An arginine on one strand of the target, an endonuclease domain-containing protein, gave this site its character. It placed a positive charge beside a patch of phenylalanines and an isoleucine, with more basic residues on a nearby helix and loop.

Target sequence: MRHFRATPYAKARSKELRRDMTASERHLWYDYLSKHTPRFHRQRPIGPYVADFFCPDATLIIELDGDVHGGEAQIQHDDQRTHYLENYGFRIIRFRSKDIFKNFEGICAEIENAIGDPTIKGKRY

The starting design, a 90-residue helical minibinder: MKEVLRKIDFTEMRINFNEQFHEQDTDDFKDASKELDELKKNGKKKSKKKVQFEKDSHNNIKGDLEDAPKLKKELKELKKELKKLEKEMQ

All structures here were computed, and each change in binding reflects how a prediction model rated the interface, with nothing measured. Each variant was made from, and compared with, the best design up to that point, called the reference.

The first variant combined Q24→W, D31→Y and D56→W. On the binder's first helix, Q24 had rested on target P45 and D31 had formed a salt bridge with target K15; on the second, D56 had lain against target S34 and K35. In sum, the prediction was a large setback. The binder could no longer be placed reliably. Bulky aromatics may have suited these largely polar surroundings poorly, though no single substitution could be blamed.

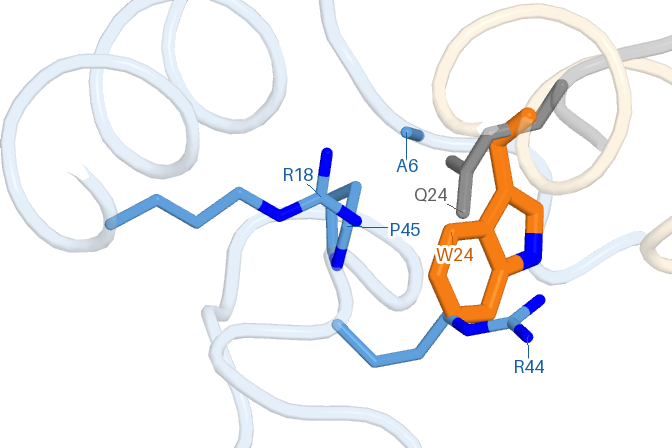
Q24→W laid onto the earlier pose near target R18, R44 and P45, with the old side chain gray, the new one orange and target residues blue. Only one of the repeated predictions is pictured each time, with dashes for its possible hydrogen bonds; only those that persist from model to model count as bonds in the text.

F21→M replaced a first-helix ring that had nestled among target F4, R44, I46, F54 and F90. Against the variant, the reference held the advantage in predicted binding. No dependable pose emerged. Methionine is hydrophobic too, so the patch probably called for the breadth and rigidity of a ring as well.

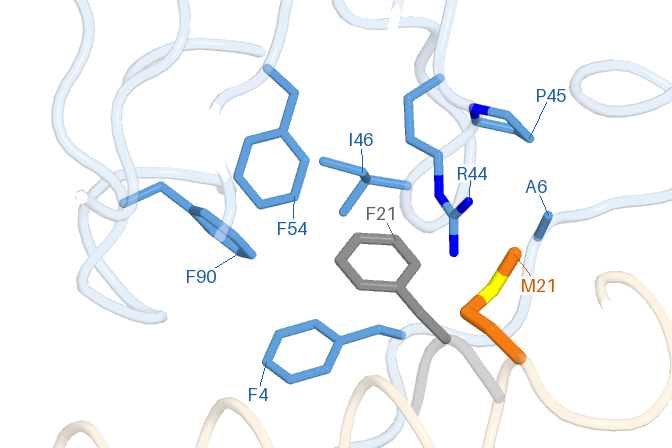
F21→M among target F4, R44, I46, F54 and F90.

F10→H changed a residue early in the first helix that had leaned on target A58 and T59. For this binder, the substitution was predicted to help binding, and it was carried forward. H10 hydrogen-bonded to target T59, although some contacts elsewhere lapsed, including binder D31's salt bridge to target K15. Histidine likely fitted because it kept a flat ring while giving the threonine a polar partner.

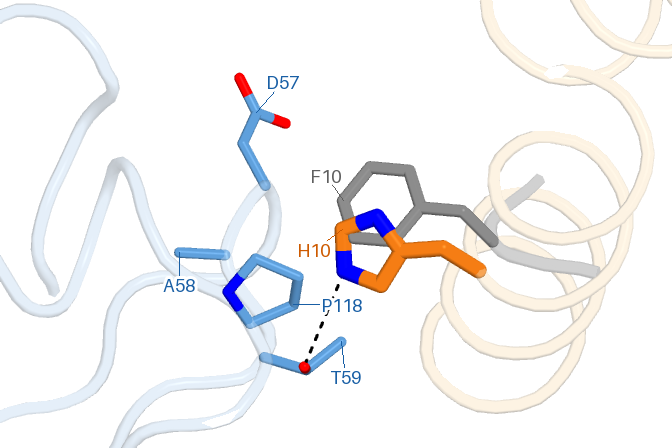
F10→H beside target D57, A58 and T59.

Next came M13→K, Q20→Y and N60→E. Binder M13 had touched target T59 and G89, Q20 had hydrogen-bonded to the backbone of target R2 and F4, and N60 had rested against target R39. The mutant's modelled binding was greatly diminished. Without a trustworthy pose, the cause remained open. A charge in place of methionine, or a large ring in place of a backbone-binding amide, could each have been costly.

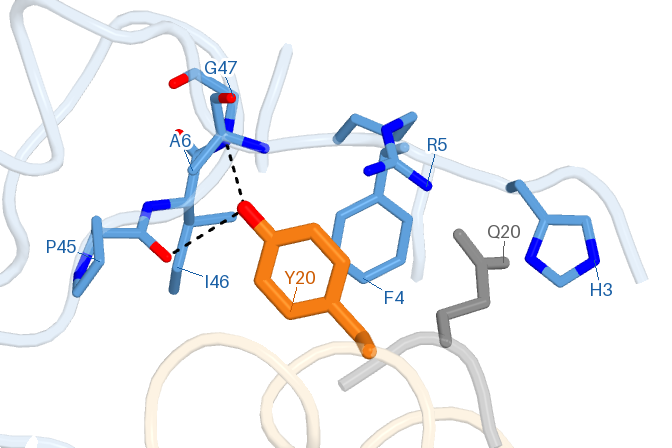
Q20→Y near target H3, F4, A6 and P45.

F21→L, Q24→R and F53→Y involved both helices. Binder F21 had sat against target F4, R44, I46 and F54, Q24 against target K11 and P45, and F53 against target R18 and R19. The variant's predicted affinity decreased relative to the reference, and its position on the target was uncertain. Leucine, like methionine, lacked the ring, and arginine brought positive charge toward a basic surface; either might have contributed.

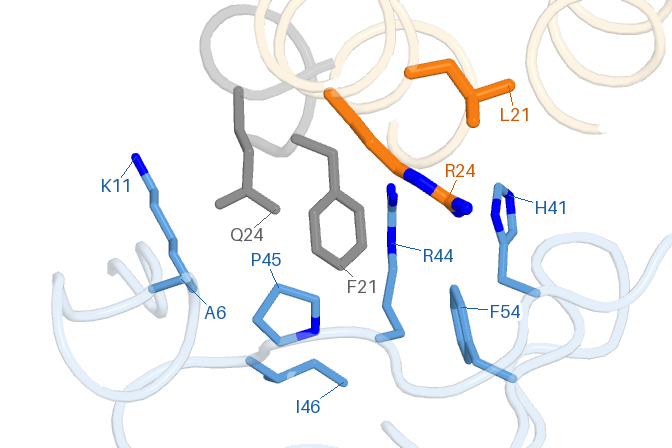
Q24→R and F21→L laid onto the earlier pose, with target K11, R44, P45, I46 and F54.

F21→P was paired with N60→S, exchanging the ring on the target's hydrophobic patch and the amide beside target R39. The computed result amounted to a large setback. No convincing arrangement of the complex was found. Proline was the likelier culprit, since it both removes the aromatic surface and interrupts a helix's backbone hydrogen bonds.

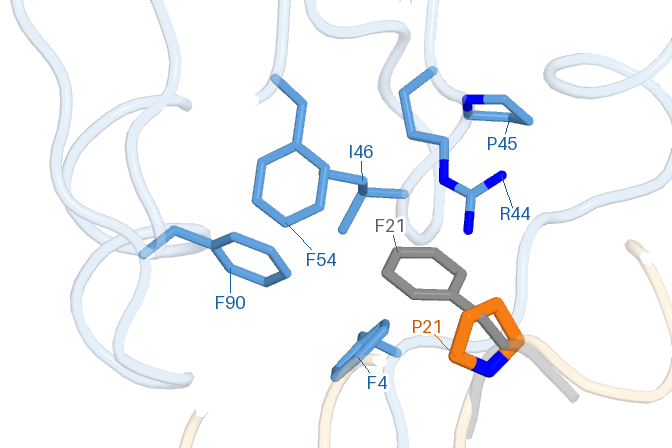
F21→P laid onto the earlier pose, facing target F4, R44, I46 and F54.

D67→T and E86→K both lay on the second helix. Binder D67 had formed a salt bridge with target R39 while sitting near the like charge of target D57; E86 had no lasting contact. In predicted binding, the advantage went to the variant, which became the reference. Neither new residue engaged the target steadily, but the pose shifted, bringing binder H10, R14 and F17 against target D57, P56 and I46, respectively. Relief of charge repulsion may have helped, though the two substitutions were not tested apart.

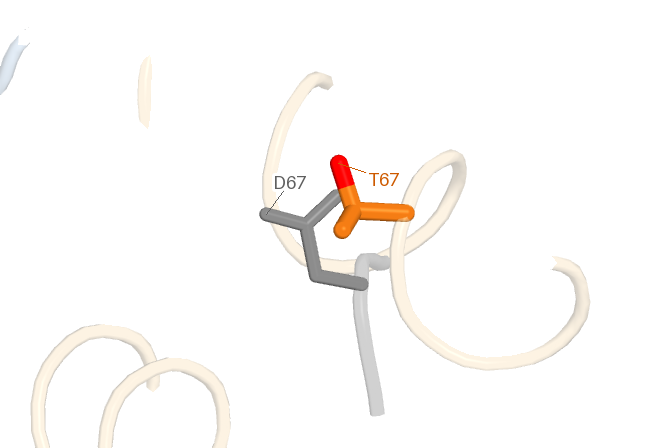
D67→T with the old binder laid onto the new pose and no target residue close enough to draw.

Q24→E and D64→N came with the reversal T67→D. Binder Q24 had hydrogen-bonded to target R44 and touched P45, D64 had paired with target R39, and T67 had no regular partner. Together they were predicted to help this binder, and all three were kept. E24 formed a salt bridge with target R18, N64 hydrogen-bonded to target R39 and H41, and D67 regained target R39. Aspartate at 67 was thus acceptable in this setting, perhaps because neutralizing position 64 left fewer acids crowded around one arginine.

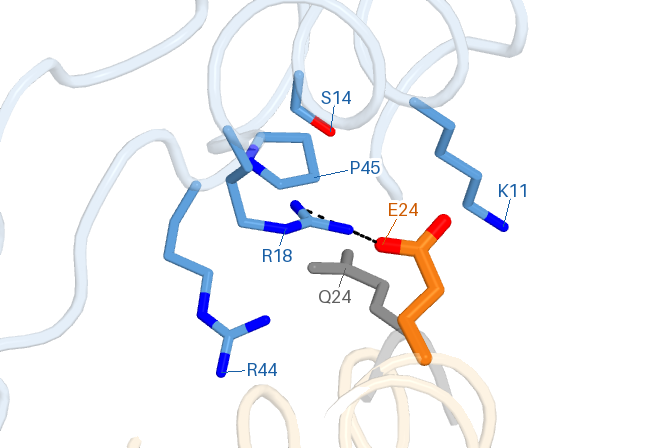
Q24→E near target K11, R18, R44 and P45.

E12→R reversed the charge of a first-helix residue with no persistent target contact. The mutant's predicted binding was essentially preserved, and the reference stayed. R12 found no steady partner either, which probably explained the tolerance, although binder Q20 lost its hydrogen bond to the backbone of target A6.

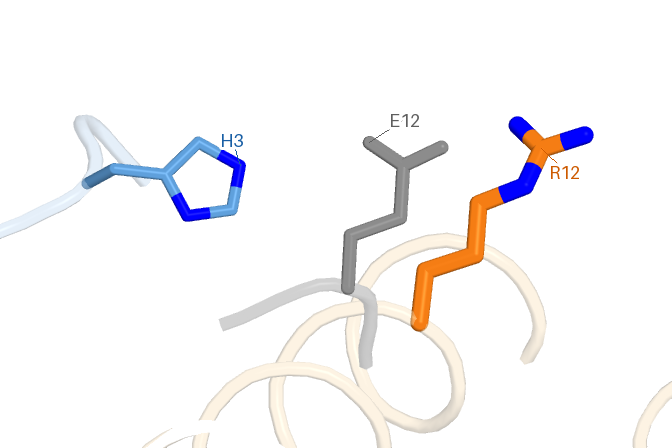
E12→R near target H3.

N60→D and N64→F replaced two second-helix amides. Binder N60 had touched target W29 and hydrogen-bonded to the backbone of target F40, while N64 had bonded to target R39 and H41. Computed affinity fell below that of the reference. In a shifted pose, D60 only grazed target W29, and F64 lay across target R39, F40, H41 and P56. The added packing apparently did not repay the lost hydrogen bonds.

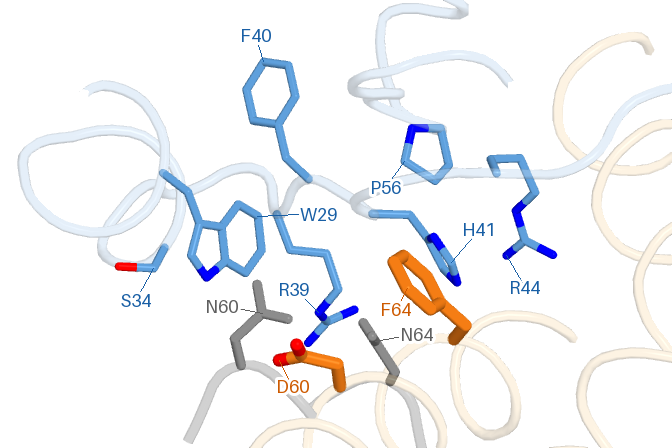
N64→F and N60→D with target W29, R39, F40, H41 and P56.

F17→Y, Q20→N and E24→P ran along one face of the first helix. Binder F17 had packed against target F4, I46, F54 and F90, Q20 had bonded to the backbone of target F4 and A6, and E24 had paired with target R18. Overall, the prediction was a severe setback. There was no reliable pose to inspect, but a proline within the helix, costing a salt bridge too, was a plausible cause.

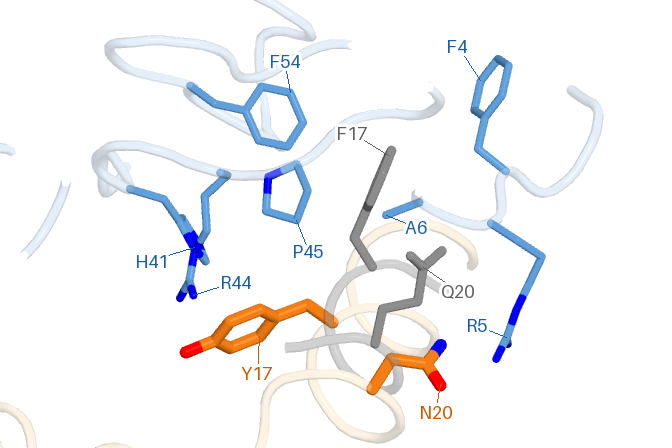
F17→Y and Q20→N laid onto the earlier pose, near target F4, A6, H41 and F54.

F17→Y was then combined with E24→D, again altering the ring on the hydrophobic patch and the partner of target R18. The comparison of predicted binding favored the reference. Y17 kept target F4 and F54 but traded I46 and F90 for H41, R44 and P56, while D24 held no steady contact. The hydroxyl may have drawn the ring toward more polar neighbors, and aspartate was probably too short to reach the arginine.

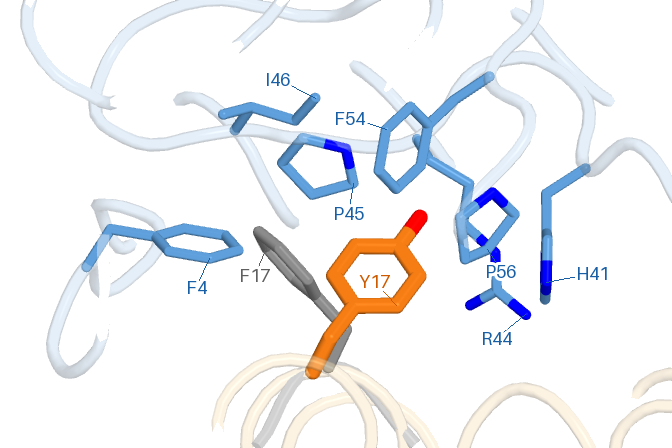
F17→Y among target F4, H41, R44, F54 and P56.

Another variant carried H10→D, S57→R and N64→D. Binder H10 had hydrogen-bonded to the backbone of target P56 and D57, S57 to target W29, and N64 to target R39 and H41. For this binder, the set was expected to hinder binding severely. Its placement was unresolved. Earlier references had accommodated D64, so suspicion fell more on the acid introduced beside target D57 or the long arginine near a basic surface.

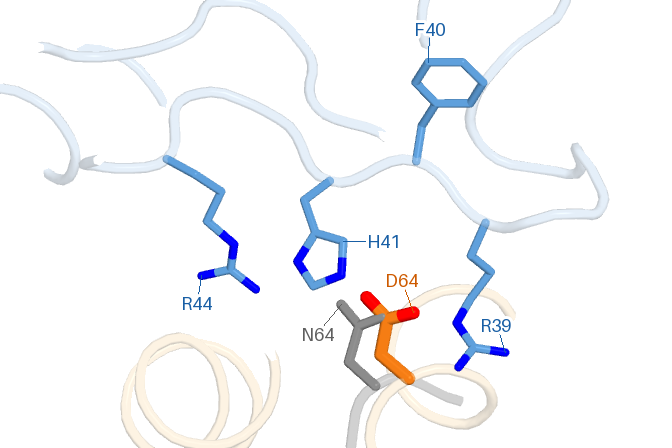
N64→D laid onto the earlier pose beside target R39, F40, H41 and R44.

N16→Q, N18→S and K46→V were more peripheral. On the first helix, N16 had just brushed target F4, while neither N18 nor K46, in the binder's loop, had a stable contact. The mutant's modelled binding was enhanced, and it became the reference. Q16 skimmed target M1 through F4, and S18 and V46 remained unengaged. Elsewhere, binder M13 met target P56, Q20 bonded to the backbone of target P45, and the F21 backbone bonded to target R44. The new residues' own contacts did not explain the gain.

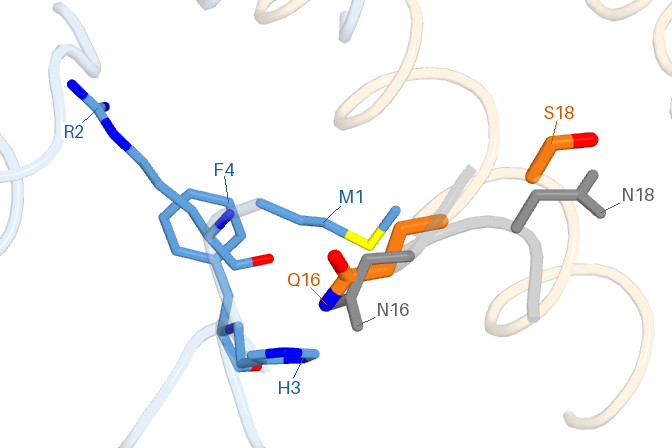
N16→Q and N18→S near target M1, R2, H3 and F4.

E24→Q and N64→E moved a negative charge from one helix to the other. Binder E24 had by now bridged target R18 and R44 and touched P45, and N64 had hydrogen-bonded to target R39. Predicted affinity roughly matched that of the reference, which was retained. Q24 still reached target P45 and hydrogen-bonded to R44, which E64 only brushed. New salt bridges from binder D9 to target R2 and binder E66 to target R39 may have offset the losses.

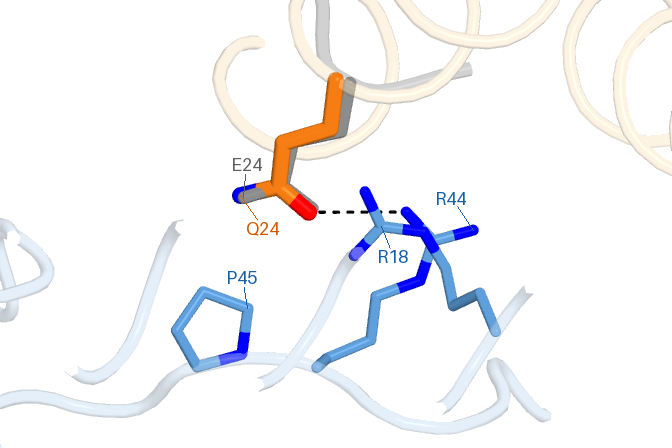
E24→Q with target R18, R44 and P45.

F17→Y was also tried with E24→N and D25→E. Binder F17 had occupied the hydrophobic patch, E24 had paired with target R18 and R44, and D25 with target R44. The net prediction was a large setback. E25 kept its salt bridge, but N24 merely rested on target K11, and Y17 again left target I46 and F90, this time hydrogen-bonding to H41. A polar ring and a shortened residue 24 were once more the likely, but inseparable, causes.

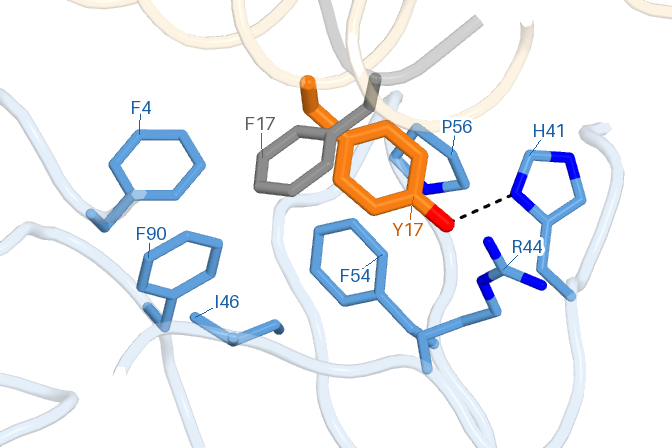
F17→Y near target F4, H41, I46, F54 and F90.

D9→E, F17→N and K49→A were made together. Binder D9 had lacked a steady partner, F17 had contacted target F4, I46, F54 and F90, and K49, on the second helix, had formed a salt bridge with target D20. In predicted binding, the reference came out far ahead. The pose moved, with N17 retaining only target F4 and F90, A49 scarcely reaching target R19, and E9 still unengaged. Losing both the ring and the salt bridge probably accounted for the drop.

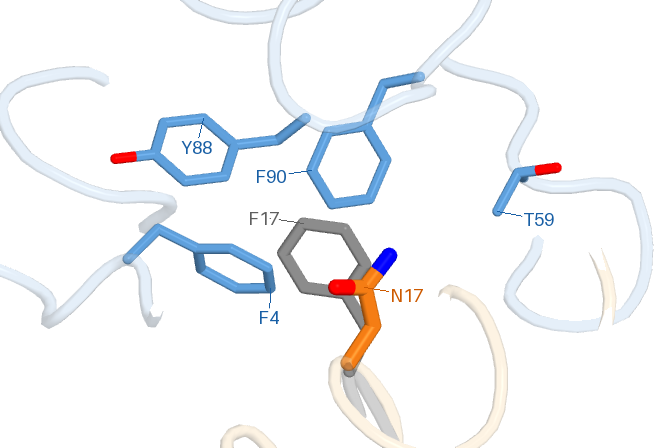
F17→N with the old binder laid onto the new pose, near target F4, T59, Y88 and F90.

The best design overall carried F10→H, N16→Q, N18→S, Q24→E, K46→V, D64→N and E86→K. Its interface was confidently modelled, and its predicted binding was far better than that of the start.

Final sequence: MKEVLRKIDHTEMRIQFSEQFHEEDTDDFKDASKELDELKKNGKKVSKKKVQFEKDSHNNIKGNLEDAPKLKKELKELKKELKKLKKEMQ

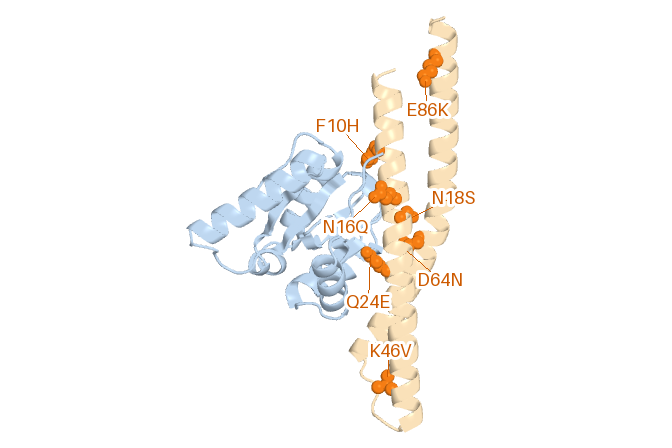
The whole final complex, with the target pale blue, the binder pale orange and side chains that differ from the start as orange spheres.

The predictions favored phenylalanines at binder positions 17 and 21, together covering target F4, I46, F54 and F90 and lying against R44. At position 10 they preferred histidine, hydrogen-bonding near target D57 and T59, the only gain traced to a single substitution. Around this core, the best design set binder E24, D25, D28, D31 and E35 against target K15, R18, R19 and R44. Length seemed to matter more than charge at position 24, where glutamate or glutamine served. On the second helix, the favored residues were polar, with N60, N64 and D67 around target R39 and K49 opposite target D20.

The predictions disfavored every variant that replaced F17 or F21, even with tyrosine, leucine or methionine. With less certainty, because those substitutions came in groups, they also argued against prolines in the first helix, short, bulky or positive side chains at 24, an acid at 10, and giving up the second helix's hydrogen bonds for hydrophobic bulk.